# A nanobody against a YHS domain-containing protein

Our starting design is a 125-residue nanobody that rests its three CDR loops on a YHS domain-containing protein from Alphaproteobacteria. Every structure and verdict on binding here is computed, not measured.

Target: MNMFKTVVSAAFVSVGLATSALAAGVEINASSTGLALQGYDPVAYFTEGAPTKGDWQITTTYDDATYRFASKEHKELFEADPQAYLPAYGGYCAFGAAMGFKFDGDPSYWRIVDDKLYLNLSQSIQQRWEGDIPGFITQADGNWTNIALEDPAALLGQ

Starting nanobody: QVQLVESGGGLVQTGGSLRLSCAASGRTDDIIRVGWFRQAPGKEREFVSSIILLADLTFYANSVKGRFTISRDNAKNTVYLQMNSLKAEDTAVYYCAATVNPGPRGRDPSSYTYWGQGTQVTVSS

Numbering runs sequentially along each chain, with no antibody scheme. In CDR2, L54 sits among the target's F95, F103, L121 and I125, while I52, A55 and L57 cover neighbouring hydrophobic surface. In CDR1, I32 meets target F101. The nanobody's R33, G106 and R107 hydrogen-bond to the target's C-terminal tail, L156 to Q158. Each new design modifies the best so far, which we call the working design.

## Design 1: D30W/L57W/P102L

With D30W/L57W/P102L, computed binding goes down. Beforehand, D30 has no steady partner, L57 lies against target F103 and L156, and P102 rests on target M99 and G100. The variant has no reliable placement, so crowding by the larger side chains is only a guess.

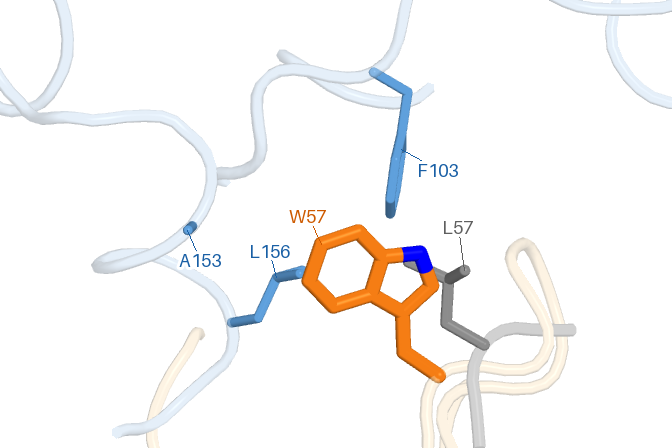
L57W near target F103, A153 and L156, with the old side chain gray, the new one orange and target residues blue. Only one of the repeated predictions is pictured each time, with dashes for its possible hydrogen bonds; some don't hold up in repeat predictions, and the text doesn't count them.

## Design 2: L54R/L57Y/R105K

L54R/L57Y/R105K underperforms badly in silico. R105 only grazes target G157, but both leucines cover hydrophobic surface. No trustworthy pose emerges. A charged arginine in the greasy pocket around position 54 is a likely cause, though it is not tested alone.

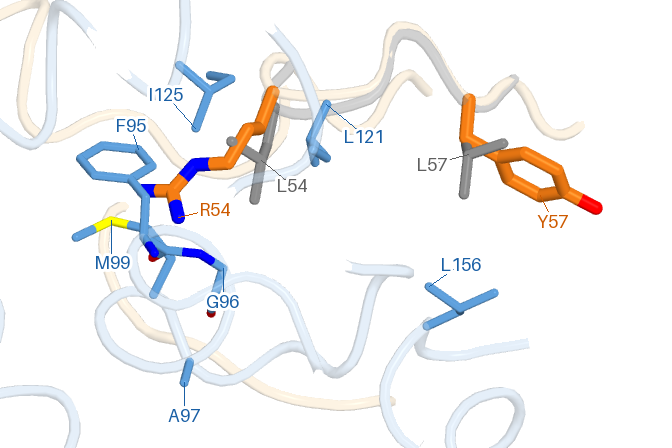
L54R and L57Y laid onto the earlier pose, near target F95, M99, L121, I125 and L156.

## Design 3: L57K/P104I

Next comes L57K/P104I, which outperforms the start in silico. K57 lets go of target F103 but stays against L156, where lysine's hydrocarbon stem can pack while its charge may reach water. Position 104 only brushes the tail, before and after. These contacts do not explain the gain. Both substitutions carry forward.

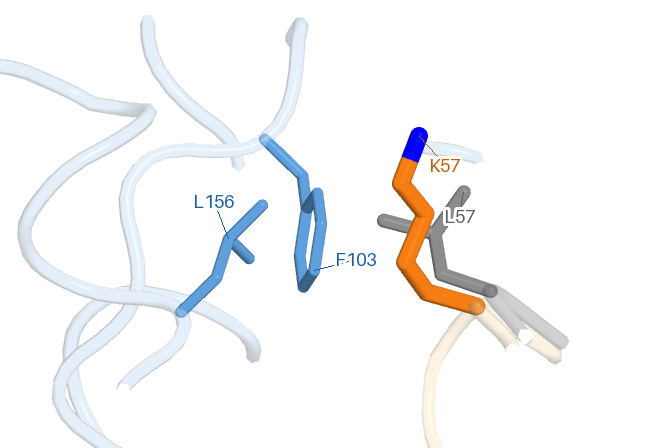
L57K beside target F103 and L156.

## Design 4: S50M/L54E

Computed binding falls sharply with S50M/L54E, and the complex cannot be modelled with confidence. The small S50 sits just within reach of target Q158, and L54 is enclosed by nonpolar side chains, now including target M99. Burying a carboxylate there is probably costly, and methionine may also crowd the tail.

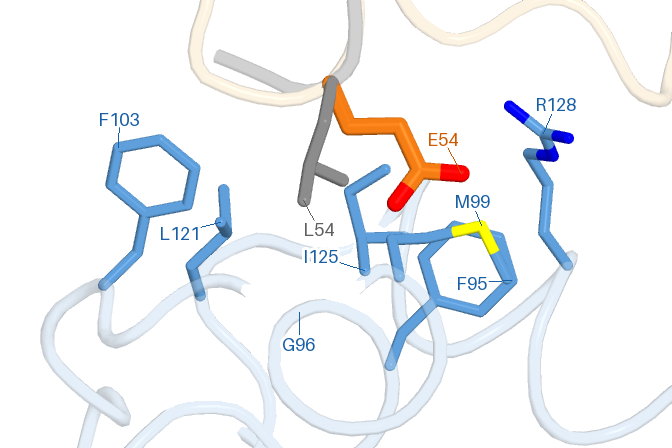
L54E laid onto the earlier pose, among target F95, M99, F103, L121 and I125.

## Design 5: D30Y/R107G

For D30Y/R107G, computed binding goes up, and this becomes the working design. Where aspartate had no steady contact, Y30 hydrogen-bonds to target D132 and lies against F136 and Q139, using both hydroxyl and ring. R107 was by now only skimming the tail, so glycine gives up little.

The pose also shifts. The nanobody's D29 gains a salt bridge to target R128, framework F47 reaches Q158, and R33 moves its backbone hydrogen bond from L156 to G157. Its F59 leaves target L156, and P102 leaves M99. Tyrosine is the tempting explanation, but the two substitutions arrive together.

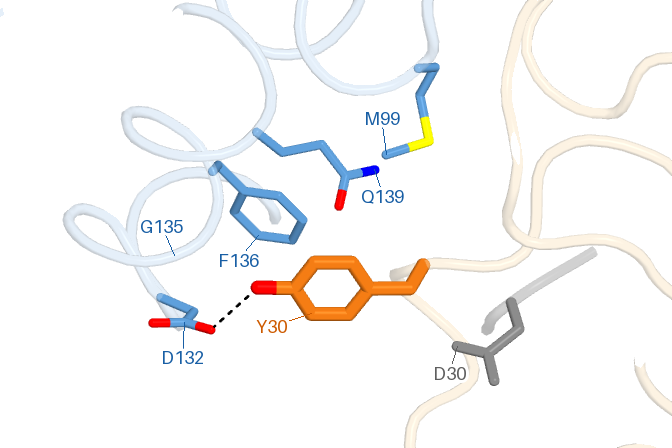
D30Y with target M99, D132, G135, F136 and Q139.

## Design 6: Y30S/L54K

Y30S/L54K trails the working design by a wide margin in silico, with no dependable pose. Serine lacks the ring and reach that Y30 uses at target F136 and D132, while lysine brings charge to the pocket L54 fills. Either could account for the loss.

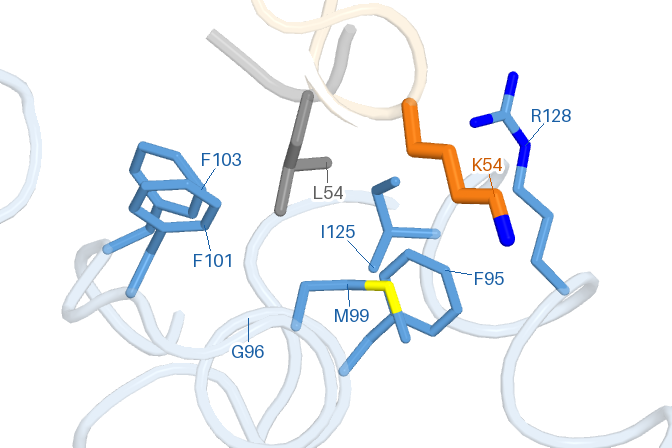
L54K among target F95, M99, F101, F103, I125 and R128.

## Design 7: L54I/A55I/I104R

L54I/A55I/I104R outperforms the working design in silico and replaces it. I54 keeps target F95, F103, L121 and I125, exchanging M99 for F101. I55 meets F103, as alanine did, and R104 grazes G157 where isoleucine had no steady partner.

The D29 salt bridge disappears, as do hydrogen bonds from R33 to target Q158 and from K57 to the L156 backbone. A snugger hydrophobic fit may outweigh those losses, but we cannot credit any one substitution.

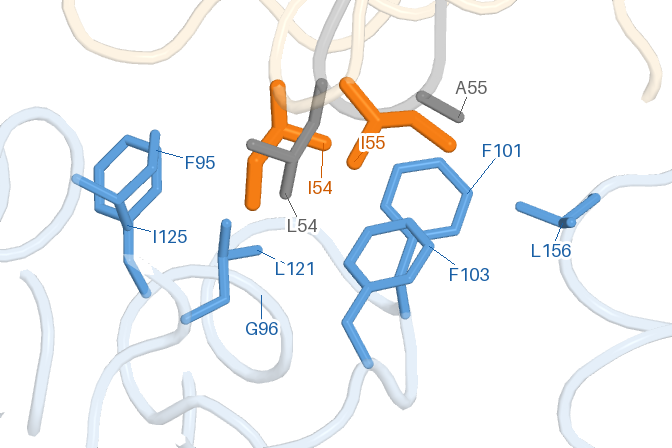
L54I and A55I against target F95, F101, F103, L121, I125 and L156.

## Design 8: S50R/G106R

S50R/G106R lowers computed binding. R50 loses serine's hydrogen bond to target Q158 and just brushes G157. R106 still bonds to the tail's backbone, as glycine did, but the nanobody's R33, F47 and R105 lose contacts with the tail. Two long side chains seem to unsettle a close fit.

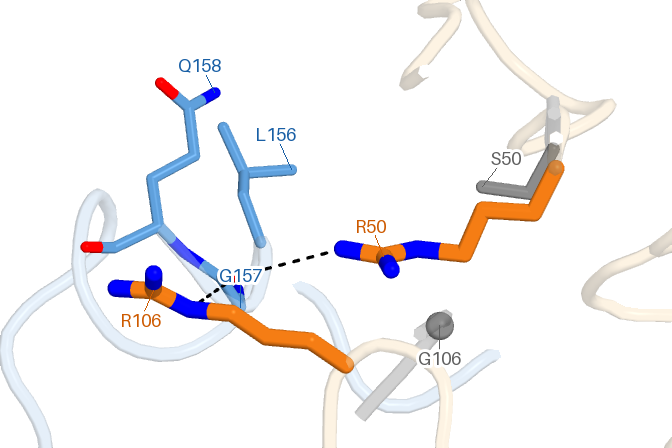
G106R and S50R beside target L156, G157 and Q158.

## Design 9: R33A/I52L/G106M

Computed binding drops steeply for R33A/I52L/G106M. A33 and M106 make no steady contact, so their predecessors' hydrogen bonds to the target's G157 backbone vanish. L52 keeps target F101 but loses L156, and F47 and S50 release Q158. A loosened hold on the tail is the likely reason.

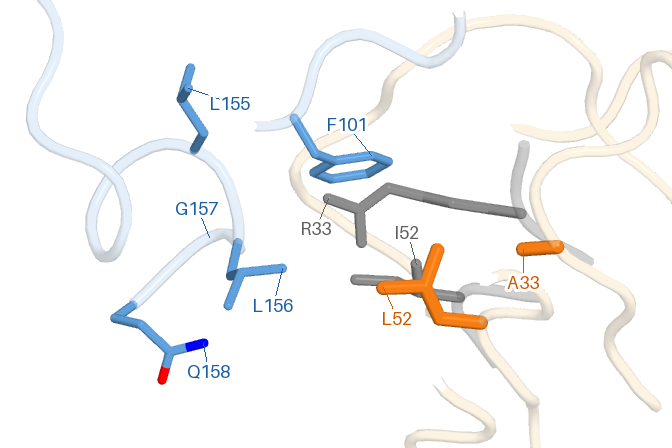
I52L and R33A near target F101 and L155 through Q158.

## Design 10: D29N/T113S

D29N/T113S leaves computed binding about level, so the working design stands. N29 settles against target F136, which aspartate only skimmed, and position 113 has no steady contact either way. With the salt bridge already gone, the charge at 29 appears dispensable.

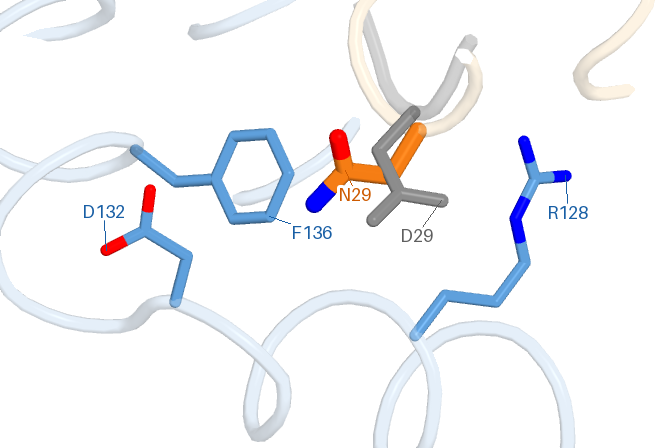
D29N near target R128, D132 and F136.

## Design 11: I32L/S50A/G106A

I32L/S50A/G106A underperforms heavily in silico, and no credible pose is found. The changes look modest, but each alters a contact residue. Leucine reshapes the side chain facing target M99 and F101, A50 lacks the hydroxyl that bonds to Q158, and a methyl at 106 may hinder the backbone's approach to G157.

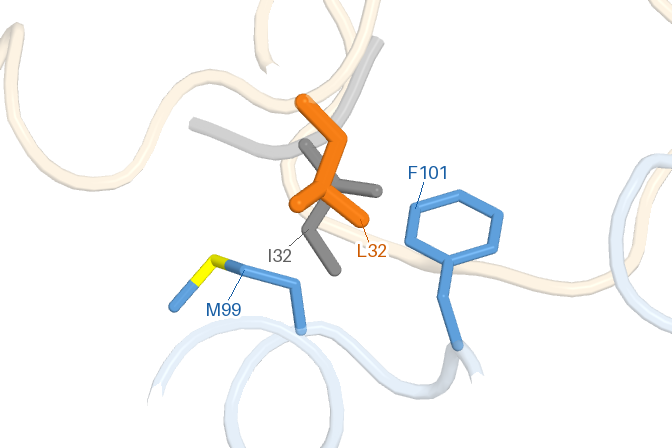
I32L beside target M99 and F101.

## Design 12: Y30M/S50A

With Y30M/S50A, computed binding goes far down and the placement is again uncertain. Methionine offers bulk without tyrosine's hydroxyl for target D132, and alanine cannot hydrogen-bond through its side chain to Q158. Losing polar anchors in separate parts of the site could explain this.

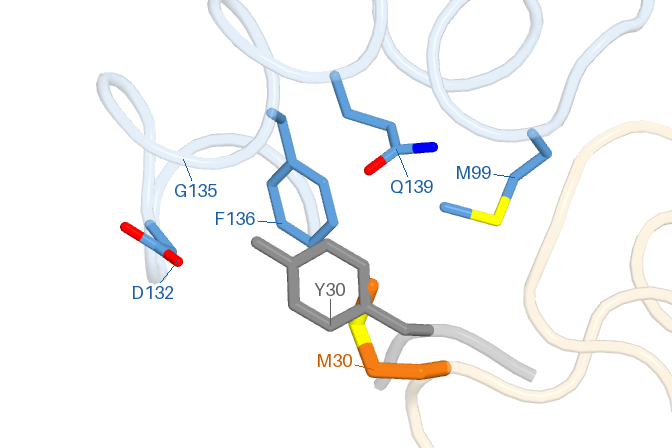
Y30M near target M99, D132, G135, F136 and Q139.

## Design 13: D29E/Y30K/I54W

D29E/Y30K/I54W falls well behind in silico. W54 keeps isoleucine's partners, adds target G96 and M99, and makes a backbone hydrogen bond to R128. Yet E29 and K30 find no steady partner, I32 leaves target M99, and S50 loses Q158. The tryptophan may displace its neighbours, or losing Y30 may dominate. More contacts at one position need not improve the whole.

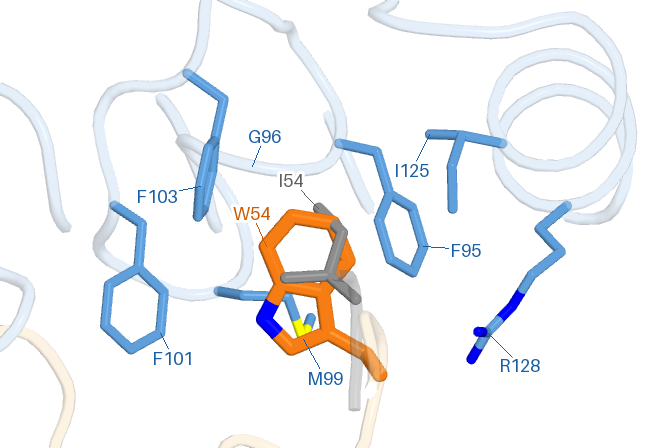
I54W among target F95, G96, M99, F101, F103, I125 and R128.

## Design 14: D29N/G107R

D29N/G107R performs on a par with the working design in silico and is not kept. N29 remains peripheral. R107 presses on target Q158, which glycine only grazed, and R104 gains a salt bridge to target E150. However, F47, S50 and R105 all lose Q158, so gains and losses may cancel.

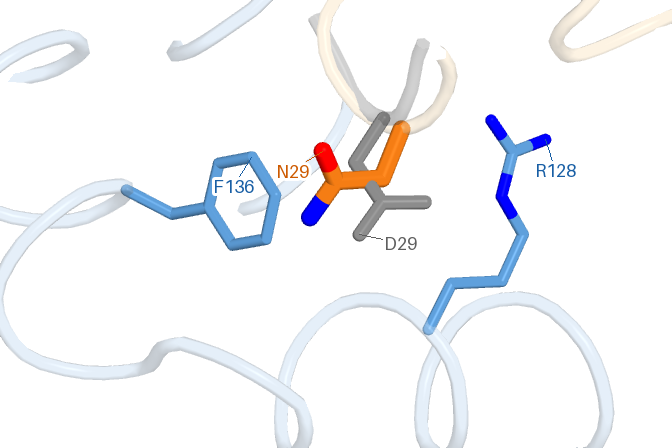
D29N near target R128 and F136.

## Design 15: R33Q/K57W/G106H

A large fall in computed binding follows R33Q/K57W/G106H. W57 adds target Q158 to lysine's contact with L156, but Q33 and H106 have no steady partners, and S50 loses its hydrogen bond. The R104 salt bridge to target E150 appears here too, apparently without making up for the weakened hold on the tail.

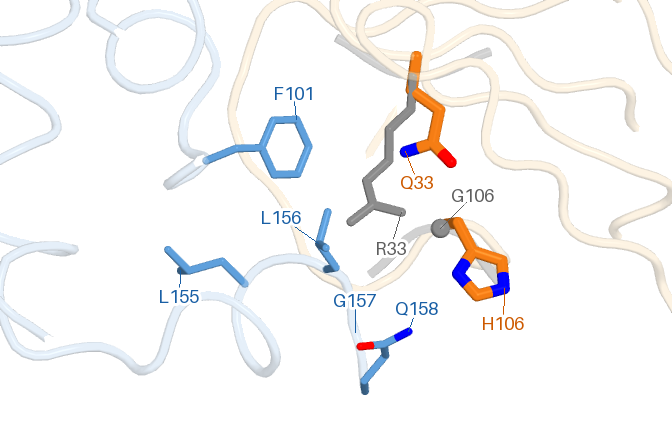
R33Q and G106H near target F101 and L155 through Q158.

## Design 16: S50G/I54T/K57I

S50G/I54T/K57I underperforms by a long way in silico, without a convincing pose. Glycine removes the hydroxyl serving target Q158, threonine puts a smaller, polar group in the hydrophobic pocket, and isoleucine replaces the flexible lysine on L156. The first two are plausible causes, but their effects cannot be separated.

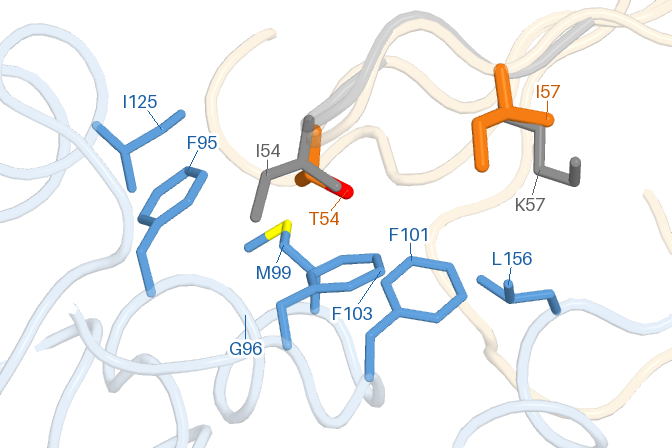
I54T and K57I laid onto the earlier pose, near target F95, F101, F103, I125 and L156.

## The final design

Design 7 is the best overall. It carries D30Y/L54I/A55I/L57K/P104R/R107G, has a confidently modelled interface, and far outperforms the start in silico.

Final nanobody: QVQLVESGGGLVQTGGSLRLSCAASGRTDYIIRVGWFRQAPGKEREFVSSIILIIDKTFYANSVKGRFTISRDNAKNTVYLQMNSLKAEDTAVYYCAATVNPGRRGGDPSSYTYWGQGTQVTVSS

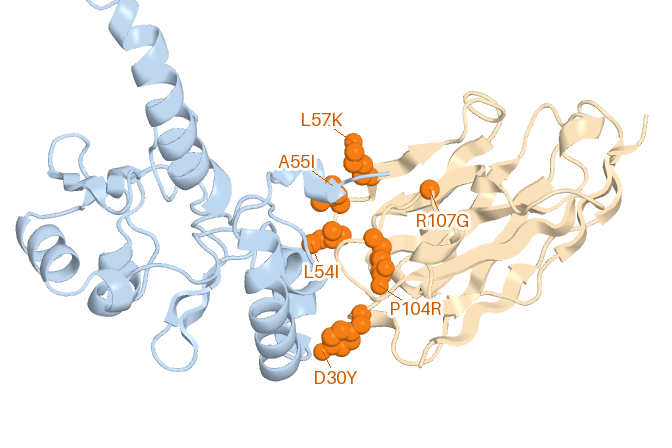
The final complex, with the target pale blue, the nanobody pale orange and side chains that differ from the start as orange spheres.

## What this target wants

The predictions favor a medium-sized aliphatic residue at nanobody position 54, isoleucine or leucine, in the pocket lined by target F95, F103, L121 and I125. Isoleucines at 32, 52 and 55 extend that packing over target M99, F101, F103 and L156, with lysine accepted at 57. At position 30 they favor tyrosine, whose ring meets target F136 while its hydroxyl reaches D132.

For the target's tail, the favored arrangement is nanobody R33 bonding to the G157 backbone, a small hydroxyl-bearing S50 bonding to Q158, and G106 pairing backbone to backbone with G157. Positions 29, 107 and 113 look more tolerant.

The predictions argue against charge, threonine or tryptophan at 54, against replacing Y30, R33 or S50, and against any side chain at 106. Because substitutions always come in groups, these preferences are inferences from recurring patterns.